# Side-chain replacements in a minibinder against a Nocardia chagasin-domain protein

The target was a proteinase inhibitor I42 chagasin domain-containing protein from Nocardia, and the starting design was an 80-residue helical minibinder.

Target sequence: MIGTVGRITSAALLATALPVLAVTPAPAVADGPEIVGLQTGDDGRTIMVAPGDEIHVRFFARHNEHETWIWDVPTTGRPDVLYQTHSTTESNGDSSATYLVVGQGLGDLTAHRRCGAEEGHHCPPVTLPWKVLVFVR

Starting design: QRAFSAAGIREMFEFQLEDAKELLSSEEYRRFERELRREEEEALRRLAASSADDAEAEIEELIERLESFMSGARALARRR

Predicted starting complex, target first:
Amino acid sequence: MIGTVGRITSAALLATALPVLAVTPAPAVADGPEIVGLQTGDDGRTIMVAPGDEIHVRFFARHNEHETWIWDVPTTGRPDVLYQTHSTTESNGDSSATYLVVGQGLGDLTAHRRCGAEEGHHCPPVTLPWKVLVFVR
Amino acid sequence: QRAFSAAGIREMFEFQLEDAKELLSSEEYRRFERELRREEEEALRRLAASSADDAEAEIEELIERLESFMSGARALARRR
Repeated sequence: MIGTVGRITSAALLATALPVLAVTPAPAVADGPEIVGLQTGDDGRTIMVAPGDEIHVRFFARHNEHETWIWDVPTTGRPDVLYQTHSTTESNGDSSATYLVVGQGLGDLTAHRRCGAEEGHHCPPVTLPWKVLVFVR
Repeated sequence: QRAFSAAGIREMFEFQLEDAKELLSSEEYRRFERELRREEEEALRRLAASSADDAEAEIEELIERLESFMSGARALARRR
């Protein structure tokens, strides 16, 4: 039932529809481009978007006692599908980027984070990946 | 529109198989690849049989299944 029972919609057993019901007009819903937000927790996901949508990627640096994990600006291998309209980095290691969905097909968004250590401390010498796939309907 | 078509599905599976190849041993990968190729062919068959109205829901379910398969691959890699 939870998300599972979307197919069984006829549940109203006691409905009597003798009178002509006054049907309130559904609120007008303007269809338009959507804005989709992505963050670090979306790593490994595939999202579905439409042409004209915007994707806003926002990463927050993480600081532990002696380490700071800094984000590179995201990139795409398919600029013909996902066009970067804005990007920025912050001095605290945060980064963000905005993409306009301009083409059909599958796009990817890839980013990496790396460690900076305080004086006298050691970081692992690795960069950690982040990737989201973007399926355009 | 046919934008969800066979090409998009095949490309999605290729991305996931490339990721799995880097995570898994050769033997683990062969088993995983066989399973994913079977899933790919079934997904393509269902999409070809679907009405346009049903195609988006089919793709959403496929995406969820693939994410589940990839979660399993990562769990195997961590045990090594």

The binder rested helices 1 and 3 against the target's strands. Its Phe15 lay on target Leu106, Asp108 and Leu133, while Ile59 and the loop residue Phe4 met target Met48 and Phe135. Binder Glu11 and Asp19 formed salt bridges with target Arg78 and Lys131, respectively.

All structures and binding outcomes here were computed, not measured. Each variant was built on and compared with the best design so far, called the reference.

## D19Q and R74K

Owing to D19Q and R74K, the modelled complex strengthened greatly, and this variant became the reference. In helix 1, Gln19 traded aspartate's salt bridge with target Lys131 for a backbone hydrogen bond to target Gly44. Arg74 in helix 3 had grazed Gly44, whereas Lys74 made no lasting contact. Binder Phe15 moved from target Leu106 and Asp108 toward Gly44 and Lys131. Helix 1 may have settled better, but neither replacement was tested alone.

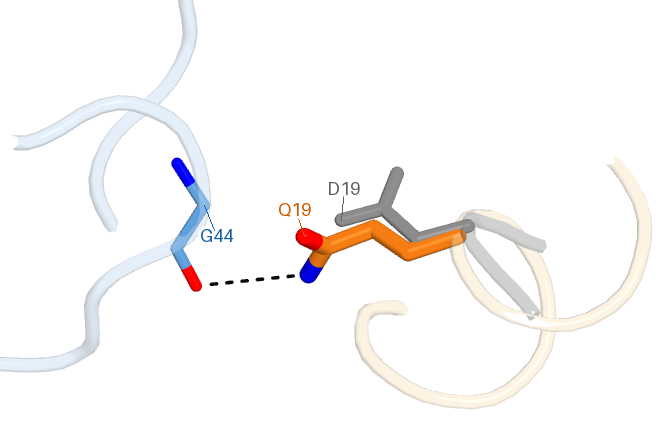
D19Q beside target Gly44, with the old binder overlaid on the new pose, the old side chain gray, the new one orange and target residues blue. These views use one predicted model apiece and draw its polar contacts as dashes; the text counts only contacts that most of the models share.

## F15L and E56D

The F15L/E56D variant kept its predicted affinity, and the reference stayed. Leu15 covered target Gly44, Lys131 and Leu133 as phenylalanine had. The shorter Asp56 in helix 3 lost a salt bridge with target Arg137, perhaps offset by a new one between binder Glu11 and target Lys131.

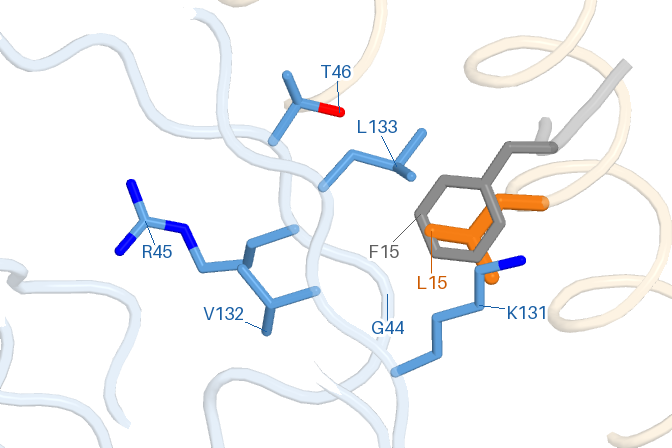
F15L near target Gly44, Lys131 and Leu133.

## F15R

F15R was predicted to reduce affinity sharply and was discarded. No reliable pose emerged. Phe15 had covered target Leu133 beside Lys131, so a positive charge probably suited neither the hydrophobic surface nor its positive neighbour.

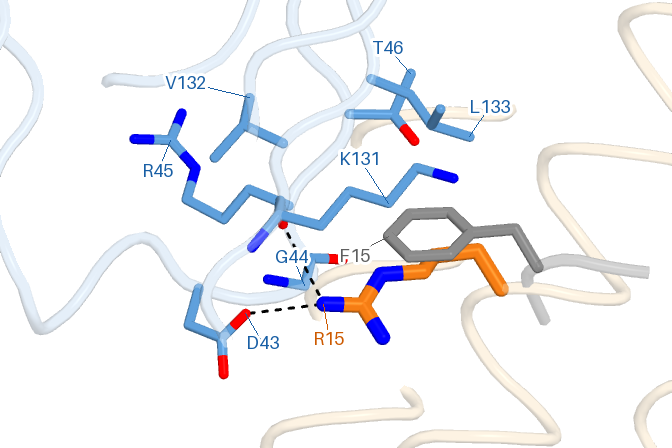
F15R near target Gly44, Lys131 and Leu133.

## E11F and I59L

With E11F and I59L, predicted binding went down steeply, and both were dropped. Glu11 had touched target Leu106, and Ile59 had lain against target Met48 and Phe135. Without a dependable pose, the bulky ring and the altered branching could not be judged separately.

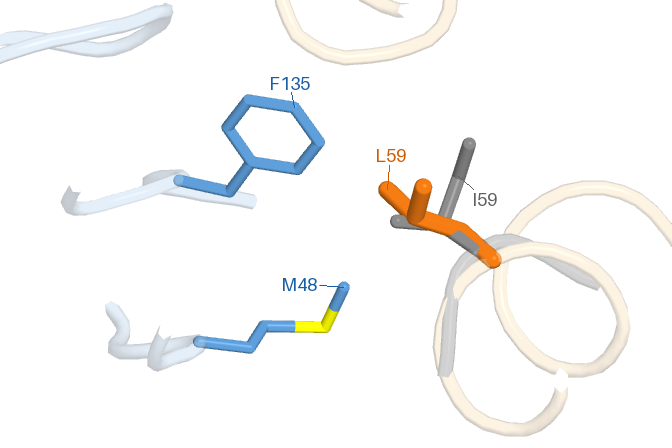
I59L near target Met48 and Phe135.

## A3M and E60K

Between the reference and the A3M/E60K variant, neither was the better predicted binder, so the reference stood. In the opening loop, Met3 added target Gln104 to alanine's contact with Arg137. Position 60 in helix 3 touched target Met48 with either charge, suggesting that the charge mattered little.

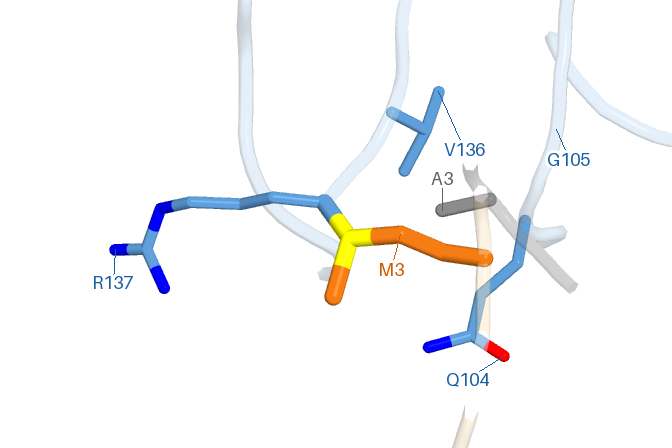
A3M near target Gln104 and Arg137.

## G8V

Owing to G8V, the modelled complex strengthened, giving a new reference. Gly8 in helix 1 had scarcely reached target Leu106 and Phe135. Valine packed against Phe135, plausibly filling a hydrophobic gap. Binder Lys74 also gained a backbone hydrogen bond to target Asp43, while Gln19 lost its bond to Gly44.

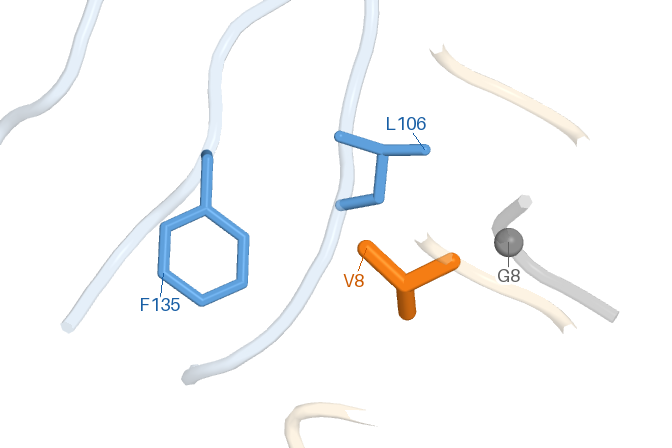
G8V near target Leu106 and Phe135.

## F4M

The F4M variant held its predicted affinity and was not adopted. Phe4 had touched target Phe135, whereas Met4 found no consistent partner. This loop contact therefore seemed dispensable.

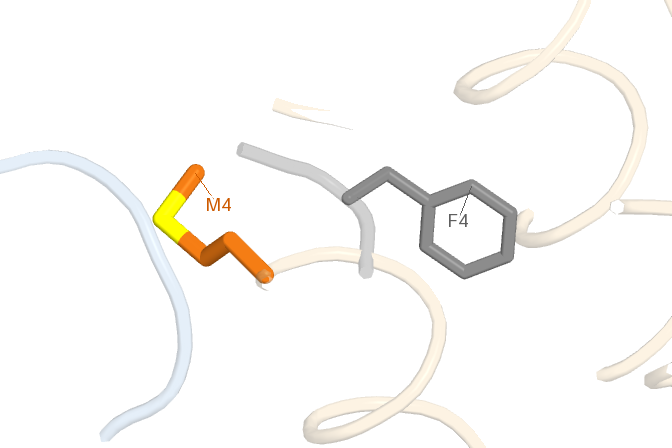
F4M, with the old binder overlaid on the new pose and no target residue near enough to draw.

## M12E

M12E was predicted to cut affinity severely and was set aside. Met12 in helix 1 had lain across target Leu133 and Phe135, and glutamate yielded no trustworthy pose. Stripping water from a carboxylate against hydrophobic side chains is costly, which probably explained the loss.

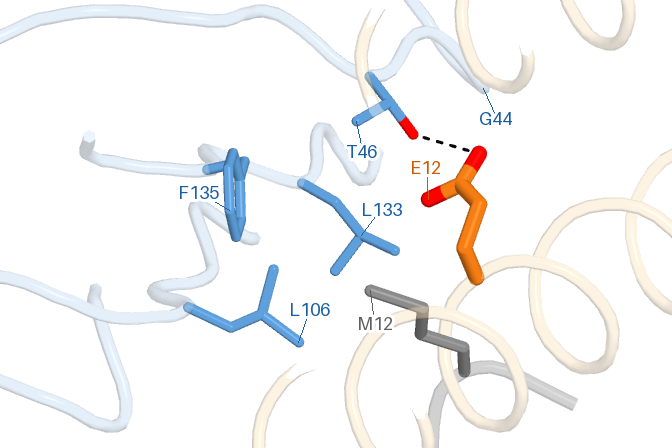
M12E near target Leu106, Leu133 and Phe135.

## I59F

With I59F, predicted binding went up, and the replacement was carried forward. Both side chains contacted target Phe135, but the larger aromatic ring presumably fitted it more fully. Binder Phe4 also regained contact with target Arg137.

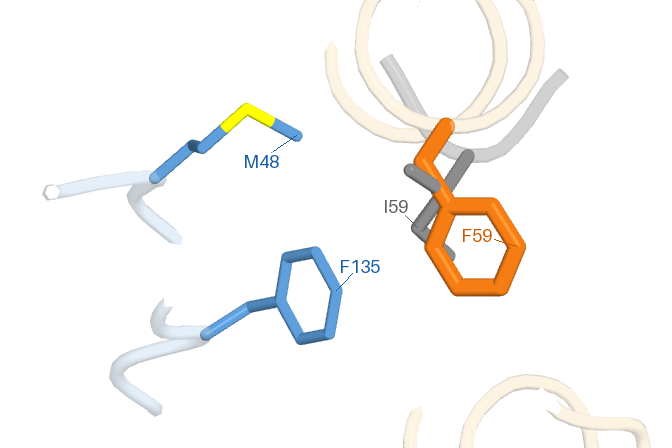
I59F near target Met48 and Phe135.

## A3P

Of the reference and the A3P variant, neither was predicted to bind better, so alanine stayed. Pro3 kept the contact with target Phe135 and added Gln104. The loop apparently tolerated a rigid residue without profiting from it.

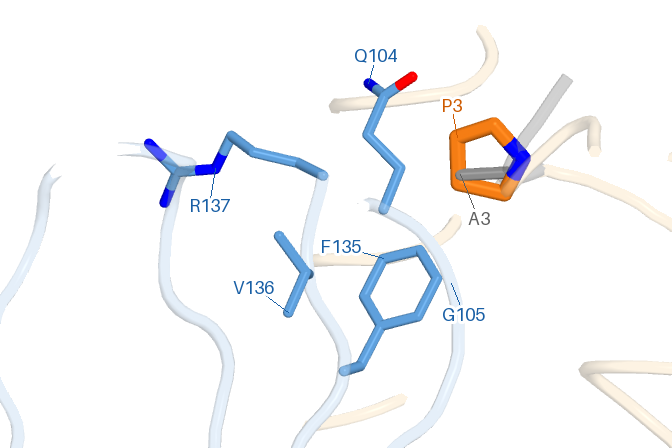
A3P near target Gln104 and Phe135.

## Q1E and F59L

Owing to Q1E and F59L, the modelled complex weakened greatly, and neither was kept. Position 1 made no stable contact either way. Leu59 still touched target Phe135, but binder Val8 lost target Leu106 and Met12 lost Leu133. Removing the ring was the likelier cause, though the added charge could not be excluded.

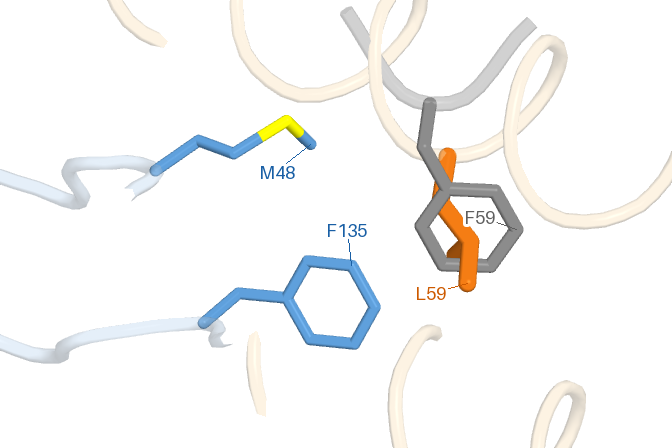
F59L near target Met48 and Phe135.

## A3P and F15H

The A3P/F15H variant lost much of its predicted affinity and was rejected. Pro3 only brushed target Phe135. His15 hydrogen-bonded to the backbone of target Lys131 but gave up Val132, and binder Met12 left target Leu133 and Phe135. Since A3P alone had been neutral, the more polar ring probably caused the loss.

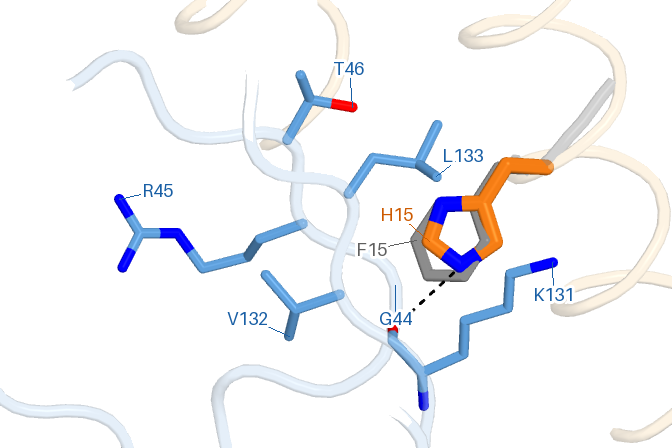
F15H near target Lys131, Val132 and Leu133, with the old binder overlaid on the new pose.

## I63Q and E67V

I63Q with E67V, both in helix 3, was predicted to reduce affinity, so the reference remained. Gln63 gained a backbone hydrogen bond to target Thr46 but lost isoleucine's packing against Met48 and Phe135. Val67 forfeited glutamate's salt bridge with target Arg45 and its backbone bond to Thr46. Either loss could have been responsible.

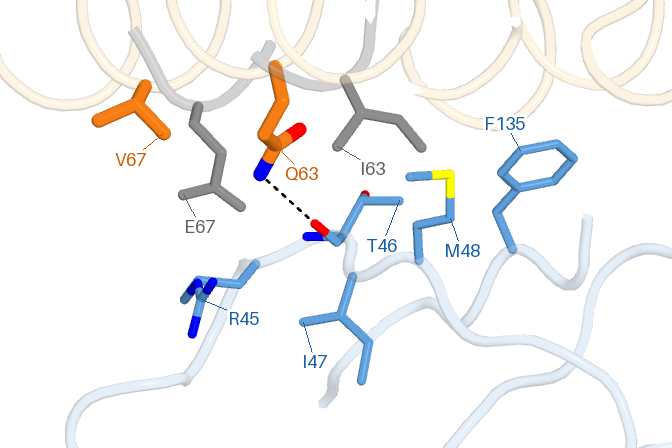
I63Q and E67V near target Arg45, Thr46, Met48 and Phe135.

## M12L and F59I

With M12L and F59I, predicted binding went down, and the pair was dropped. Met12 had rested on target Leu133 and Phe135, whereas Leu12 only skimmed the surface. Ile59 still met Phe135 but undid an earlier gain, so leucine's share of the loss was unclear.

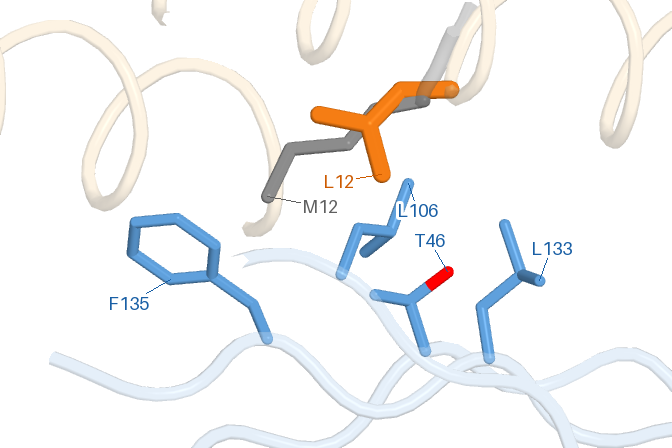
M12L near target Thr46, Leu106, Leu133 and Phe135.

## L17I and M70N

Of the reference and the L17I/M70N variant, the better predicted binder was the variant, which became the reference. Position 17 in helix 1 had no persistent target contact before or after. In helix 3, Met70 had grazed target Gly44, whereas Asn70 hydrogen-bonded to its backbone, as binder Gln16 now did too. Binder Met12 shifted from target Leu133 and Phe135 to Leu106. An amide meeting exposed loop backbone plausibly explained the gain, although M70N was not isolated.

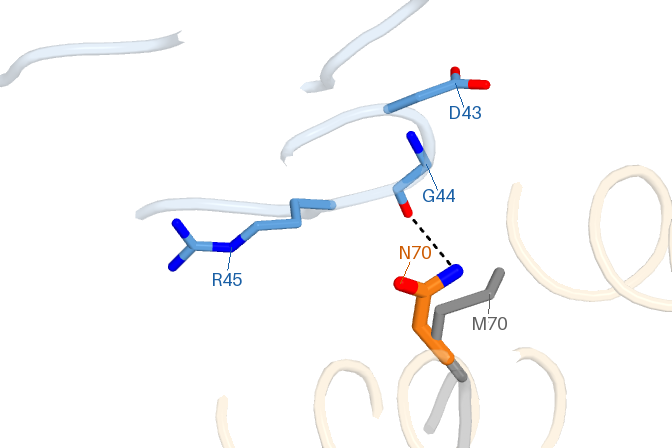
M70N near target Asp43, Gly44 and Arg45.

## F15L and K74M

Owing to F15L and K74M, the modelled complex weakened drastically, and both were discarded. No credible pose formed. Lys74 had donated hydrogen bonds to the backbone of target Gly41 and Asp43, which methionine's side chain cannot do. Leu15 had been tolerated earlier, pointing toward K74M, though that was in a different background.

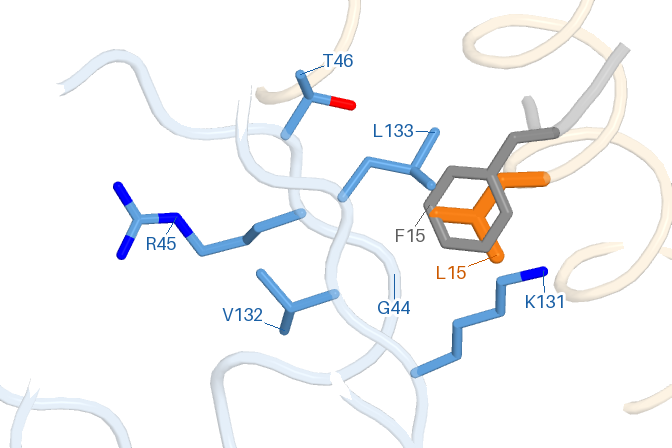
F15L near target Gly44, Lys131 and Leu133.

## A3N

The A3N variant retained its predicted affinity, leaving the reference unchanged. Asn3 stayed on target Phe135 and added a backbone hydrogen bond to Val136. Such a peripheral bond may merely have replaced one with water.

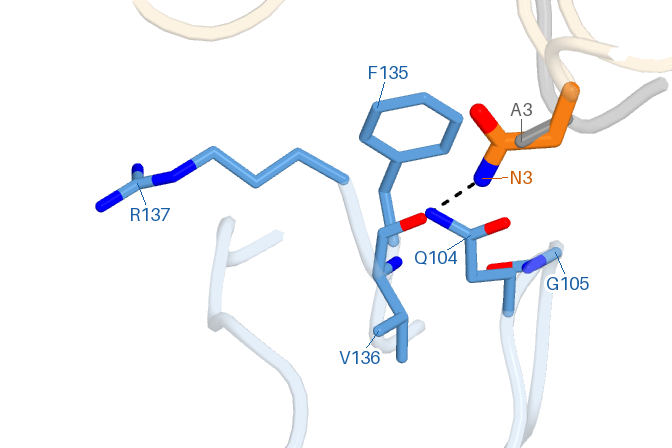
A3N near target Phe135 and Val136.

## E11I

E11I was predicted to preserve affinity and was not carried forward. Glutamate and isoleucine both touched target Leu106, suggesting that this contact needed only a stretch of carbon chain.

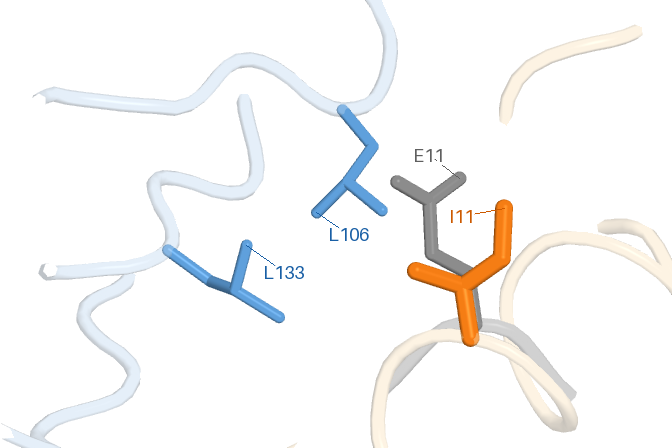
E11I near target Leu106 and Leu133.

## F15M and K74E

With F15M and K74E, predicted binding fell steeply, and the reference held. Met15 kept phenylalanine's partners and added target Arg45. Glu74 lost both backbone hydrogen bonds, and its charge may have been repelled by target Asp42 and Asp43. The pose shifted, and binder Ile63 left target Phe135. The two replacements were not separated.

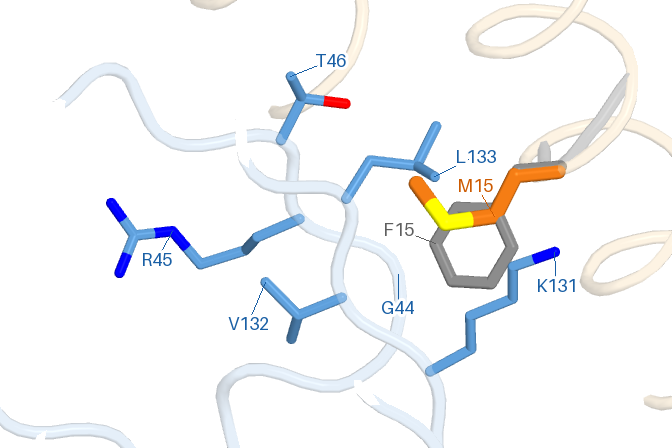
F15M near target Arg45, Lys131 and Leu133, with the old binder overlaid on the new pose.

## The final design

The best design carried G8V, L17I, D19Q, I59F, M70N and R74K. It was predicted to bind far better than the start, with a confidently modelled interface.

Final sequence: QRAFSAAVIREMFEFQIEQAKELLSSEEYRRFERELRREEEEALRRLAASSADDAEAEFEELIERLESFNSGAKALARRR

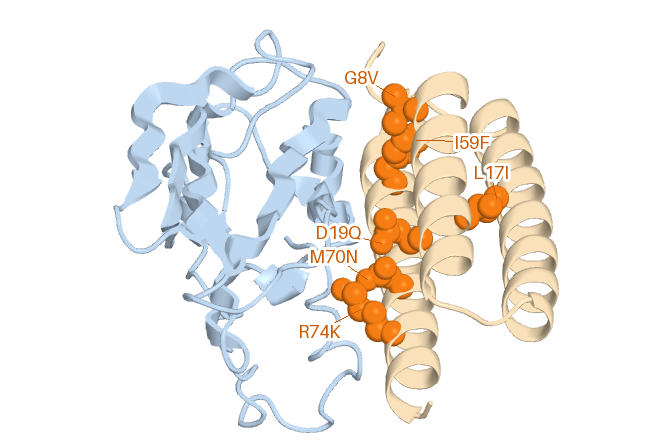
The final complex, with the target pale blue, the binder pale orange and side chains that differ from the start as orange spheres.

## What this target wants from a binder

The predictions favored hydrophobic cover over the target's strands. Binder Val8 and Phe59, both against target Phe135, were the gains shown by single replacements. Met12 on target Thr46 and Leu106, Phe15 on Lys131 and Leu133, and Ile63 on Thr46, Met48 and Phe135 completed the patch. Leucine at 15 was tolerated once.

Along target Gly41 to Thr46, the predictions favored polar partners, mostly for the backbone: binder Gln16 and Asn70 at Gly44, Lys74 at Gly41 and Asp43, and Glu67 at Thr46 and the Arg45 side chain. Gln19 lay against Gly44 too. Support for these came from contacts and paired replacements.

The clearest things to avoid were glutamate at binder position 12 and arginine, or probably histidine, at 15. Variants that gave up Phe59, Lys74, or Ile63 and Glu67 together also fared worse. Binder positions 3, 4, 11, 56 and 60 accepted some replacements with little predicted effect.